# Reading an antibody's interface with chorismate mutase

This site on an alphaproteobacterial chorismate mutase poses a problem of mixed chemistry. Its largely helical surface intersperses aspartates, glutamates and arginines with hydrophobic side chains, so a binder must cover nonpolar patches while accommodating charges of both signs.

Target sequence: MTECRDLAEVRRNIDRLDEAIVGLLAERAGFVSQAARFKDEEQAVVVPERIEAIISRVRHLATDRGCDADLMEALYRGMIDAFIAYERGVWRAAHPKR

Starting antibody Fv: VH: EVQLVESGGGLVQPGGSLRLSCATSGFTFSSIDMSWVRQPPGKALEWLGFIRLKLKGGTTEYSASVKGRFSISRDNSQSILYLQMNTLRAEDSATYYCARNYSILKAFDYWGQGTSVTVSS VL: DIVMTQSPSSLAVSAGEKVTMSCKSSQSLFKKSKNADLLAWYQQKPGQSPKLLIYWADLRYSGVPDRFTGSGSGTDFTLTINGVQAEDLAVYYCKQSLSGTTFGGGTKLELK

Structure prediction before any mutation:
Amino acid sequence: MTECRDLAEVRRNIDRLDEAIVGLLAERAGFVSQAARFKDEEQAVVVPERIEAIISRVRHLATDRGCDADLMEALYRGMIDAFIAYERGVWRAAHPKR
Amino acid sequence: EVQLVESGGGLVQPGGSLRLSCATSGFTFSSIDMSWVRQPPGKALEWLGFIRLKLKGGTTEYSASVKGRFSISRDNSQSILYLQMNTLRAEDSATYYCARNYSILKAFDYWGQGTSVTVSS
Amino acid sequence: DIVMTQSPSSLAVSAGEKVTMSCKSSQSLFKKSKNADLLAWYQQKPGQSPKLLIYWADLRYSGVPDRFTGSGSGTDFTLTINGVQAEDLAVYYCKQSLSGTTFGGGTKLELK
């Protein structure tokens, strides 16, 4: 872990990480969009069992990396919420007679 | 398996106090908002308030009907939700439920069995 | 302050019939960030705690039979039971979660 000298160095490292995170989120959004195509009903966009499986997995991933699992869960729940709203929009655009 | 179990209900005199507990298991309690809801005999459900998850500071909000008299708290280490009821009145007689706020659905996905409170002289 | 009004307060039907009940809110329940109307329906059978049936106005919660259908948007919402069964005897509550939380007064379903 890099020990920064000042706040400017901290911010440069965060900015670098944000670039990588946005790239991964954009890729994730692409797959979320593809998932909508395989769903016959809008009901299938929201799958609580799948959501809880994702949360369980990311909590373990956070713990393995020495990161606060509660923090990671909170971030992922917000992200999943945004992606569900996005996927509903994609699904509805593909099924306009609803 | 998610479980919510209320306890601490009973008979109490007007002006009295009572503390209800909601023991939880089967989920990460500290990461979930929790609500209290009551139902007087033969009447509709009434939301009382909620307490936010640990990362949001465990802050609370209350309905106007109980604000100033009731206090919600949580013990994240023991996974217990509490409702402290002060200055009780006859109209507070009800079954009291704890409920889990599933934030993504904006709905109460699990409820306890309820505990009965009777305020009578 | 969002007011939730349910009607009728009670109704009695024969098994197998179609039932509809209304829930109206004093303001729109649509939340743009969720792309959803934040209205839920709960079923409370005699002597039991409530159970979630419908969320976001028209999506069935896990395990809820498909005879239960939520519909409507904005301020006007409907719960429909297509082919009522004996185990559907309950009080049905709508609830808004856009601004705080408010339950409707309930609709009691009875069998003749």

Residues are numbered sequentially along each chain, not by an antibody scheme. All structures and binding effects here were computed, making them plausible estimates rather than measurements.

In the starting model, heavy-chain Y102 hydrogen-bonded to target E52, and heavy-chain I104 rested against target I51 and I80. Light-chain K34 formed a salt bridge with target D81, while light-chain W56 covered target V46, I84 and R88. Each trial modified the best design so far, called the baseline.

## Trial 1: heavy-chain L55I + I104A

L55I + I104A appeared to leave predicted binding about the same, and neither was kept. In CDR-H2, position 55 shifted from target D70 and L71 to D70, E73 and A74. In CDR-H3, the small alanine lost target I80 and only grazed I51. New salt bridges, from heavy-chain K54 to target D70 and light-chain D58 to target R92, may have offset the lost packing.

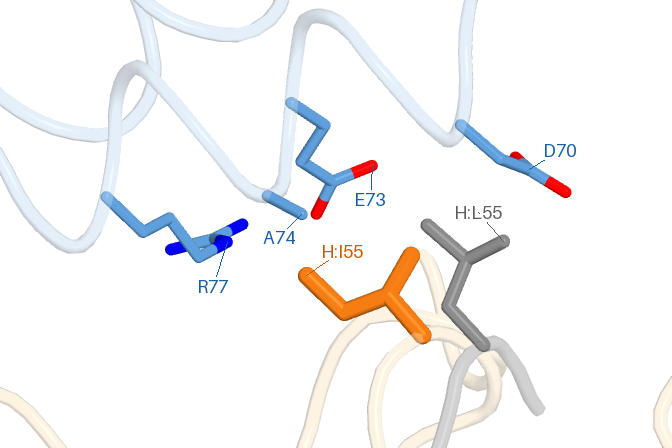
Heavy-chain L55I, with the old binder overlaid on the new pose, showing the old side chain in gray, the new in orange and target D70, E73, A74 and R77 in blue. The close-ups each come from a single predicted structure, whose polar contacts are dashed; only those that persist from model to model count as bonds in the text.

## Trial 2: light-chain S33F + L59N

With S33F + L59N, the modelled association seemed to hold, and the baseline stayed. In CDR-L1, phenylalanine exchanged serine's faint contact with target A85 for packing against A82. In CDR-L2, asparagine lay against target Q43 as leucine had, suggesting that this contact did not require a hydrophobic side chain.

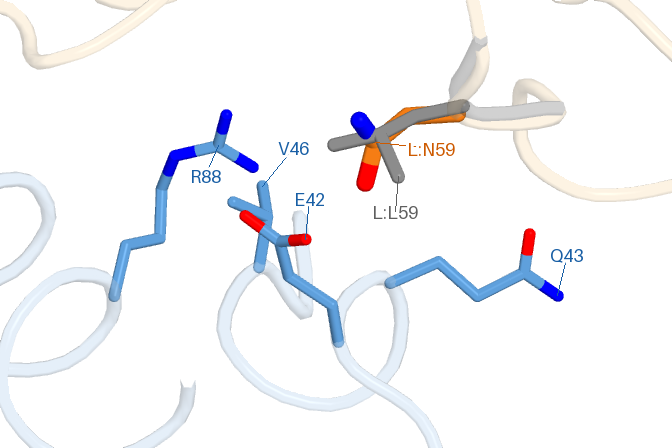
Light-chain L59N with target E42, Q43, V46 and R88.

## Trial 3: heavy-chain Y102E + light-chain W56K

Predicted engagement by the Y102E + W56K variant persisted essentially unchanged, so the pair was dropped. Heavy-chain E102 lost tyrosine's hydrogen bond to target E52 and placed a negative charge beside that acid, but paired with target R77. Light-chain K56 traded tryptophan's broad packing for a salt bridge to target D81. Gains and losses plausibly cancelled.

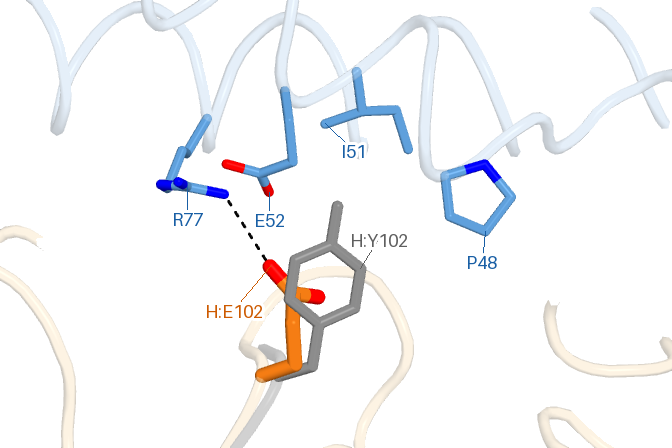
Heavy-chain Y102E with target P48, I51, E52 and R77.

## Trial 4: heavy-chain T28S

Given T28S, the variant was expected to roughly equal the baseline in binding, and it was not adopted. At this CDR-H1 position, both residues merely brushed target R59, D70 and E73, so threonine's extra methyl group probably contributed little.

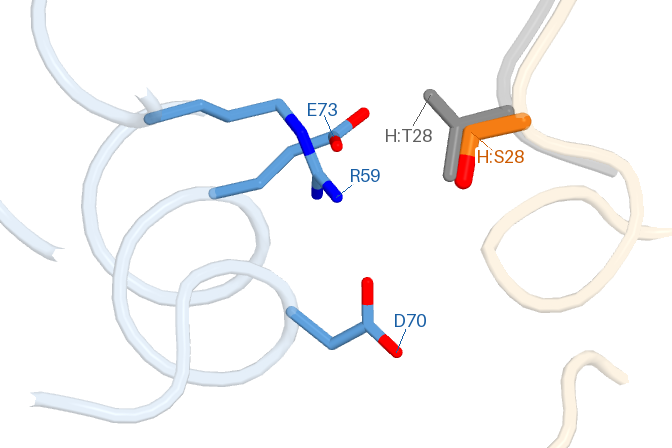
Heavy-chain T28S with target R59, D70 and E73.

## Trial 5: heavy-chain G58E + Y102N + light-chain K31Y + K34I

These mutations appeared to impair predicted binding severely and were discarded. The variant could not be placed reliably, leaving its contacts unknown. Heavy-chain G58 and light-chain K31 had made no consistent contact, whereas heavy-chain Y102 and light-chain K34 had engaged target E52 and D81, respectively. Losing those polar interactions was a plausible cause, though no mutation was isolated.

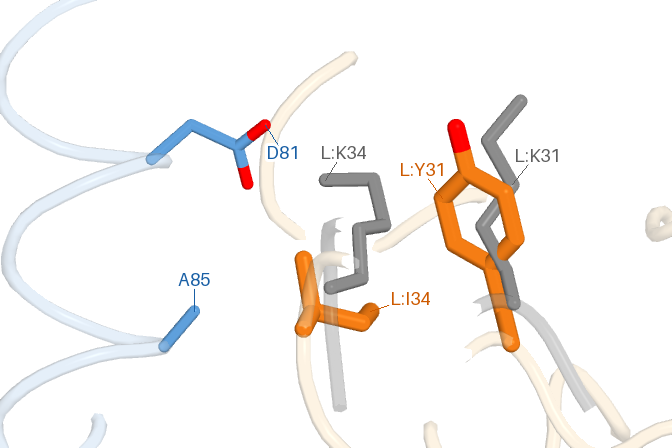
Light-chain K34I + K31Y with target D81 and A85.

## Trial 6: heavy-chain S30H + light-chain N35M

With S30H + N35M, the computed association seemed to improve, and both entered the baseline. In CDR-H1, serine had scarcely reached target D70, but the longer histidine packed against it and formed a hydrogen bond. In CDR-L1, methionine preserved asparagine's contact with target A85 and the backbone hydrogen bond to R88.

Elsewhere, heavy-chain I104 gained target R77 and light-chain L59 gained target V46, while heavy-chain L55 loosened from target D70 and L71. The histidine offered an appealing explanation, but either mutation could have been responsible.

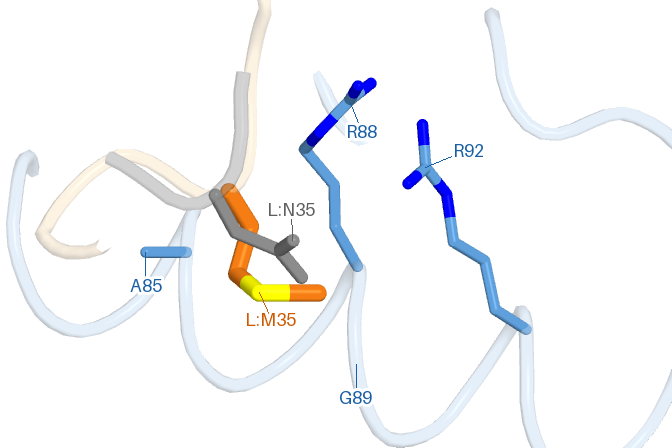
Light-chain N35M with target A85, R88, G89 and R92.

## Trial 7: light-chain L59I

Modelled engagement by the L59I variant stayed about level, so leucine remained. Isoleucine, which branches closer to the backbone, kept target Q43 but lost V46. That hydrophobic contact was apparently dispensable at this position.

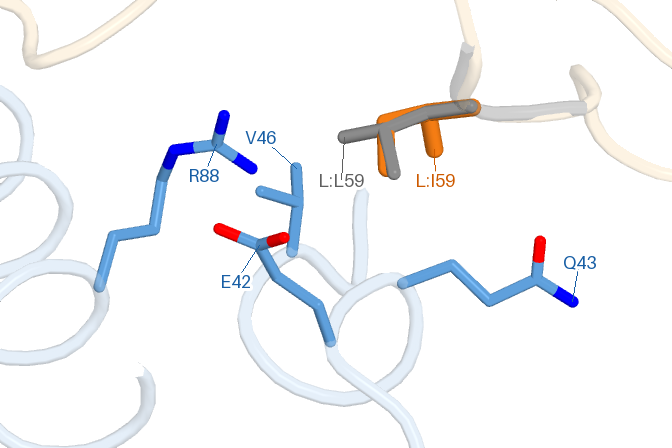
Light-chain L59I with target E42, Q43, V46 and R88.

## Trial 8: heavy-chain L105S + light-chain K34R

Given L105S + K34R, the variant was expected to fall far short of the baseline in binding, and it was rejected. No dependable arrangement of the complex emerged. Heavy-chain L105 had only skimmed target V46 and P48, while light-chain K34 had paired with target D81. Arginine retains the charge, but its broader tip may have fitted poorly. Alternatively, serine may have unsettled CDR-H3.

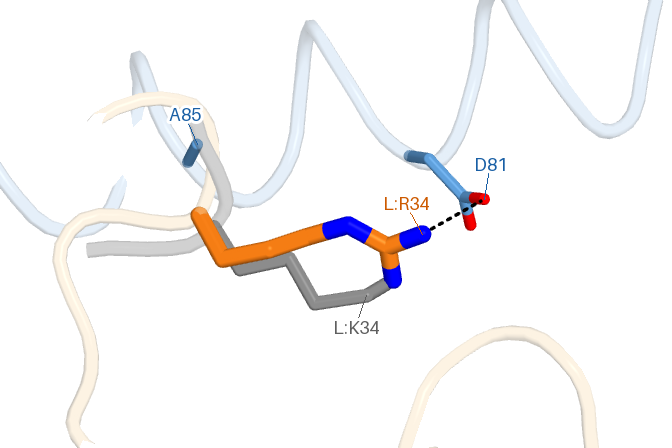
Light-chain K34R with target D81 and A85.

## Trial 9: heavy-chain S31R + L55P + S103V + light-chain Y55F

This combination appeared to weaken predicted binding and was not kept. Heavy-chain S31 had hydrogen-bonded to target E73. Arginine instead packed against target R59 and E73, bringing its positive charge close to R59 and R77, where repulsion seemed likely.

Heavy-chain P55 and V103 made no lasting contact, and light-chain F55 retained target V46. Heavy-chain H30 also lost its hydrogen bond to target D70, and heavy-chain I104 lost target R77 and I80, so the damage may have been distributed.

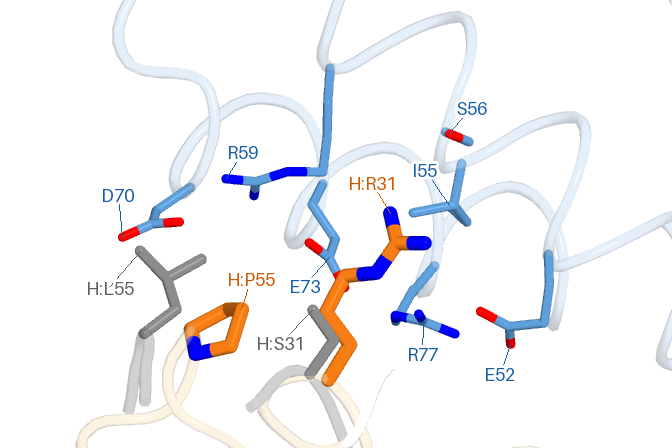
Heavy-chain S31R + L55P, with the old binder overlaid on the new pose, among target residues including R59, D70, E73 and R77.

## Trial 10: heavy-chain L55Y + light-chain S62L

With L55Y + S62L, the modelled association seemed to deteriorate, and the baseline stood. Heavy-chain Y55 settled against target L71 and A74, which leucine had only grazed. In CDR-L2, however, L62 could not reproduce serine's hydrogen bond to target E49. Heavy-chain I104 again lost target R77 and I80, and light-chain R60 lost its backbone hydrogen bond to target Q43. These losses presumably outweighed the added packing.

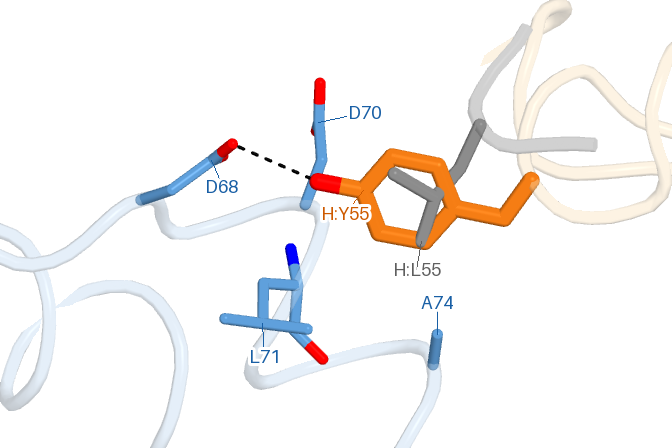
Heavy-chain L55Y with target D68, D70, L71 and A74.

## Trial 11: light-chain K34L

Predicted engagement by the K34L variant waned, so lysine stayed. The new contacts were too uncertain to describe, but an uncharged leucine cannot form the salt bridge to target D81. This lone mutation gave direct support to the inference that K34 helped anchor the complex.

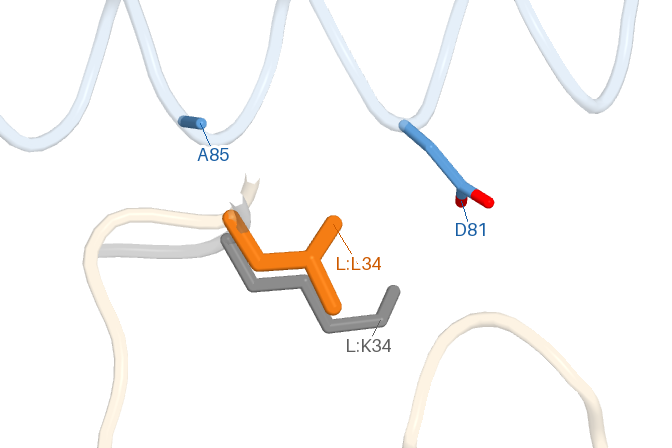
Light-chain K34L with target D81 and A85.

## Trial 12: light-chain K34F + L59Q

Given K34F + L59Q, binding was expected to fall well below the baseline's, a large loss, and both were discarded. Again the antibody had no trustworthy placement. Phenylalanine removed the charge facing target D81, a likely cause given trial 11. Whether glutamine preserved L59's contacts with target Q43 and V46 was unknown.

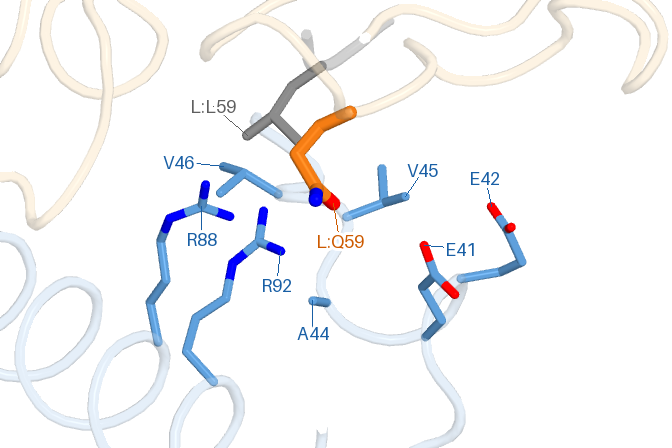
Light-chain L59Q among target residues including E42, V46, R88 and R92.

## Trial 13: heavy-chain S31M + light-chain Y55F + W56D + L59N

Together these mutations appeared to improve predicted binding, and all were carried forward. Heavy-chain M31 exchanged serine's hydrogen bond for packing across target D70, E73 and A74, offering reach without the charge of the arginine tried earlier. Light-chain D56 gave up tryptophan's contacts with target V46 and I84 but formed a salt bridge with R88.

Light-chain F55, a framework residue, still met target V46, while light-chain N59 kept only target Q43. Backbone hydrogen bonds also rearranged: light-chain K34 gained one to target R88, light-chain M35 switched from target R88 to R92, and light-chain R60 lost its link to target Q43. The new packing and charge pair were plausible contributors, but the gain belonged to the whole set.

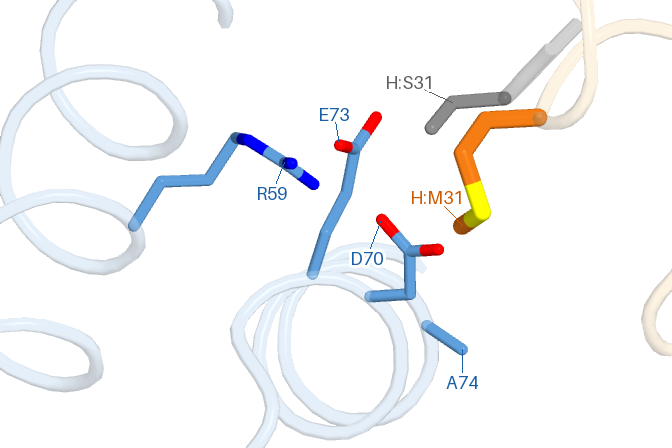
Heavy-chain S31M with target R59, D70, E73 and A74.

## Trial 14: light-chain M35L

With M35L, the computed association seemed to strengthen, and leucine joined the baseline. It retained methionine's packing against target R88 and the backbone hydrogen bond to R92, while losing packing against A85 and R92. The contacts did not explain the gain, although a less flexible side chain may cost less entropy to immobilize.

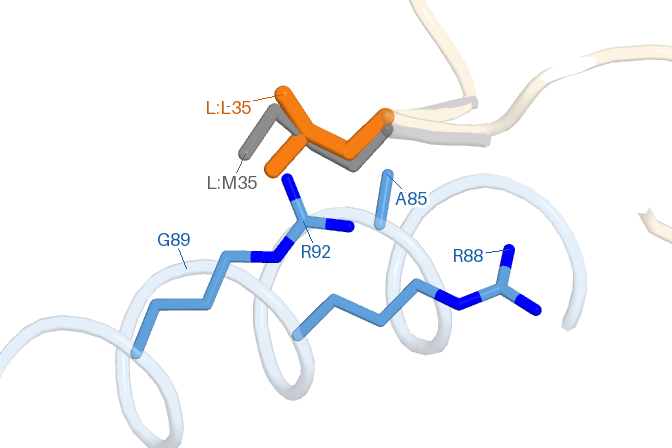
Light-chain M35L with target A85, R88, G89 and R92.

## Trial 15: heavy-chain I32S + light-chain F30Y

Predicted engagement by the I32S + F30Y variant intensified, and both were retained. Neither residue at heavy-chain position 32 touched the target consistently. Light-chain F30 had also lacked a steady contact, and tyrosine only just reached target R92. So faint a contact explained little, and an indirect effect on the CDR1 loops remained possible.

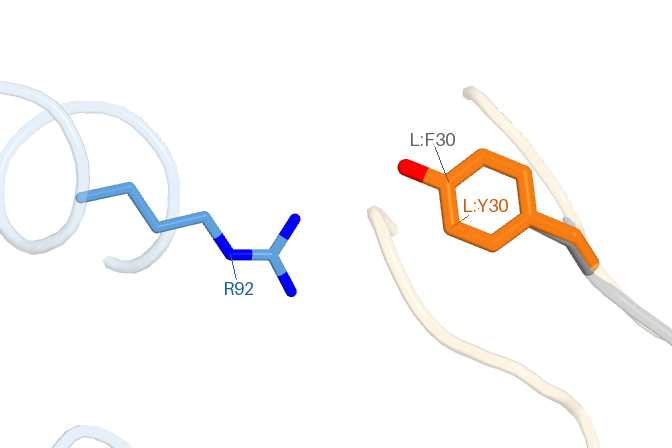
Light-chain F30Y with target R92.

## Trial 16: heavy-chain I104T

Given I104T, the variant was expected to bind about as well as the baseline, so isoleucine stayed. It had spanned target I51, R77, I80 and D81, whereas threonine kept only D81 and hydrogen-bonded to it. The polar interaction may have compensated for the narrower packing.

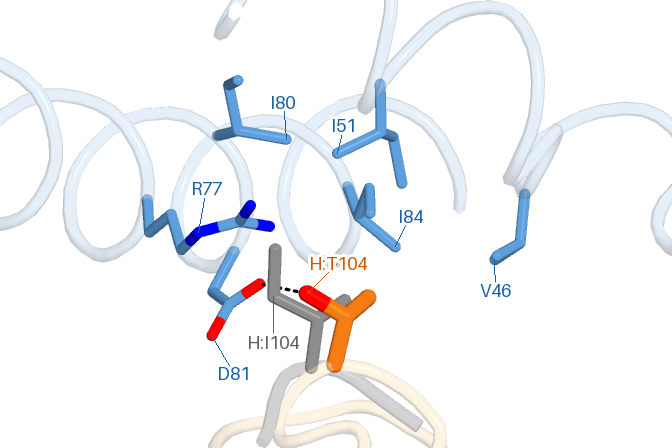
Heavy-chain I104T with target V46, I51, R77, I80, D81 and I84.

## The resulting design

The best design came from trial 15 and was predicted to bind far better than the start. It carried heavy-chain S30H + S31M + I32S and light-chain F30Y + N35L + Y55F + W56D + L59N.

Final sequence: VH: EVQLVESGGGLVQPGGSLRLSCATSGFTFHMSDMSWVRQPPGKALEWLGFIRLKLKGGTTEYSASVKGRFSISRDNSQSILYLQMNTLRAEDSATYYCARNYSILKAFDYWGQGTSVTVSS VL: DIVMTQSPSSLAVSAGEKVTMSCKSSQSLYKKSKLADLLAWYQQKPGQSPKLLIFDADNRYSGVPDRFTGSGSGTDFTLTINGVQAEDLAVYYCKQSLSGTTFGGGTKLELK

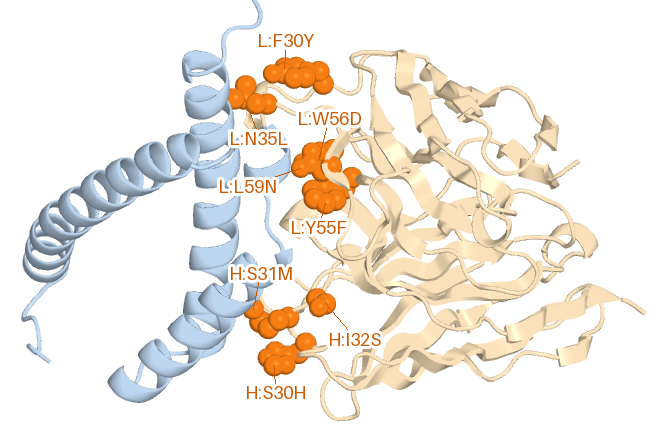
The whole final complex, with the target in pale blue, the binder in pale orange and side chains that differ from the start as orange spheres.

## What this target wants from a binder

The predictions most consistently favor lysine at light-chain 34, facing target D81. Every variant that replaced it fared worse, even one with arginine, although only leucine was tested alone. Beside it, they favor leucine over methionine at light-chain 35, against target R88.

On the evidence of grouped mutations, they also favor a hydrogen-bonding histidine at heavy-chain 30 and a neutral methionine at heavy-chain 31 for the target's D70 and E73 patch, along with an aspartate at light-chain 56 opposite target R88. Heavy-chain S32 and light-chain Y30 are favored as a pair, for unclear reasons.

The modelled interface further uses hydrogen bonds from heavy-chain Y102 to target E52 and light-chain S62 to target E49, plus an aromatic ring at light-chain 55 against target V46. Heavy-chain 28 and 104 and light-chain 59 appear more tolerant of change.

Above all, the predictions discourage replacing light-chain K34. More tentatively, they discourage a positive charge at heavy-chain 31 near target R59 and R77, and sacrificing the hydrogen bond to target E49 for added bulk elsewhere.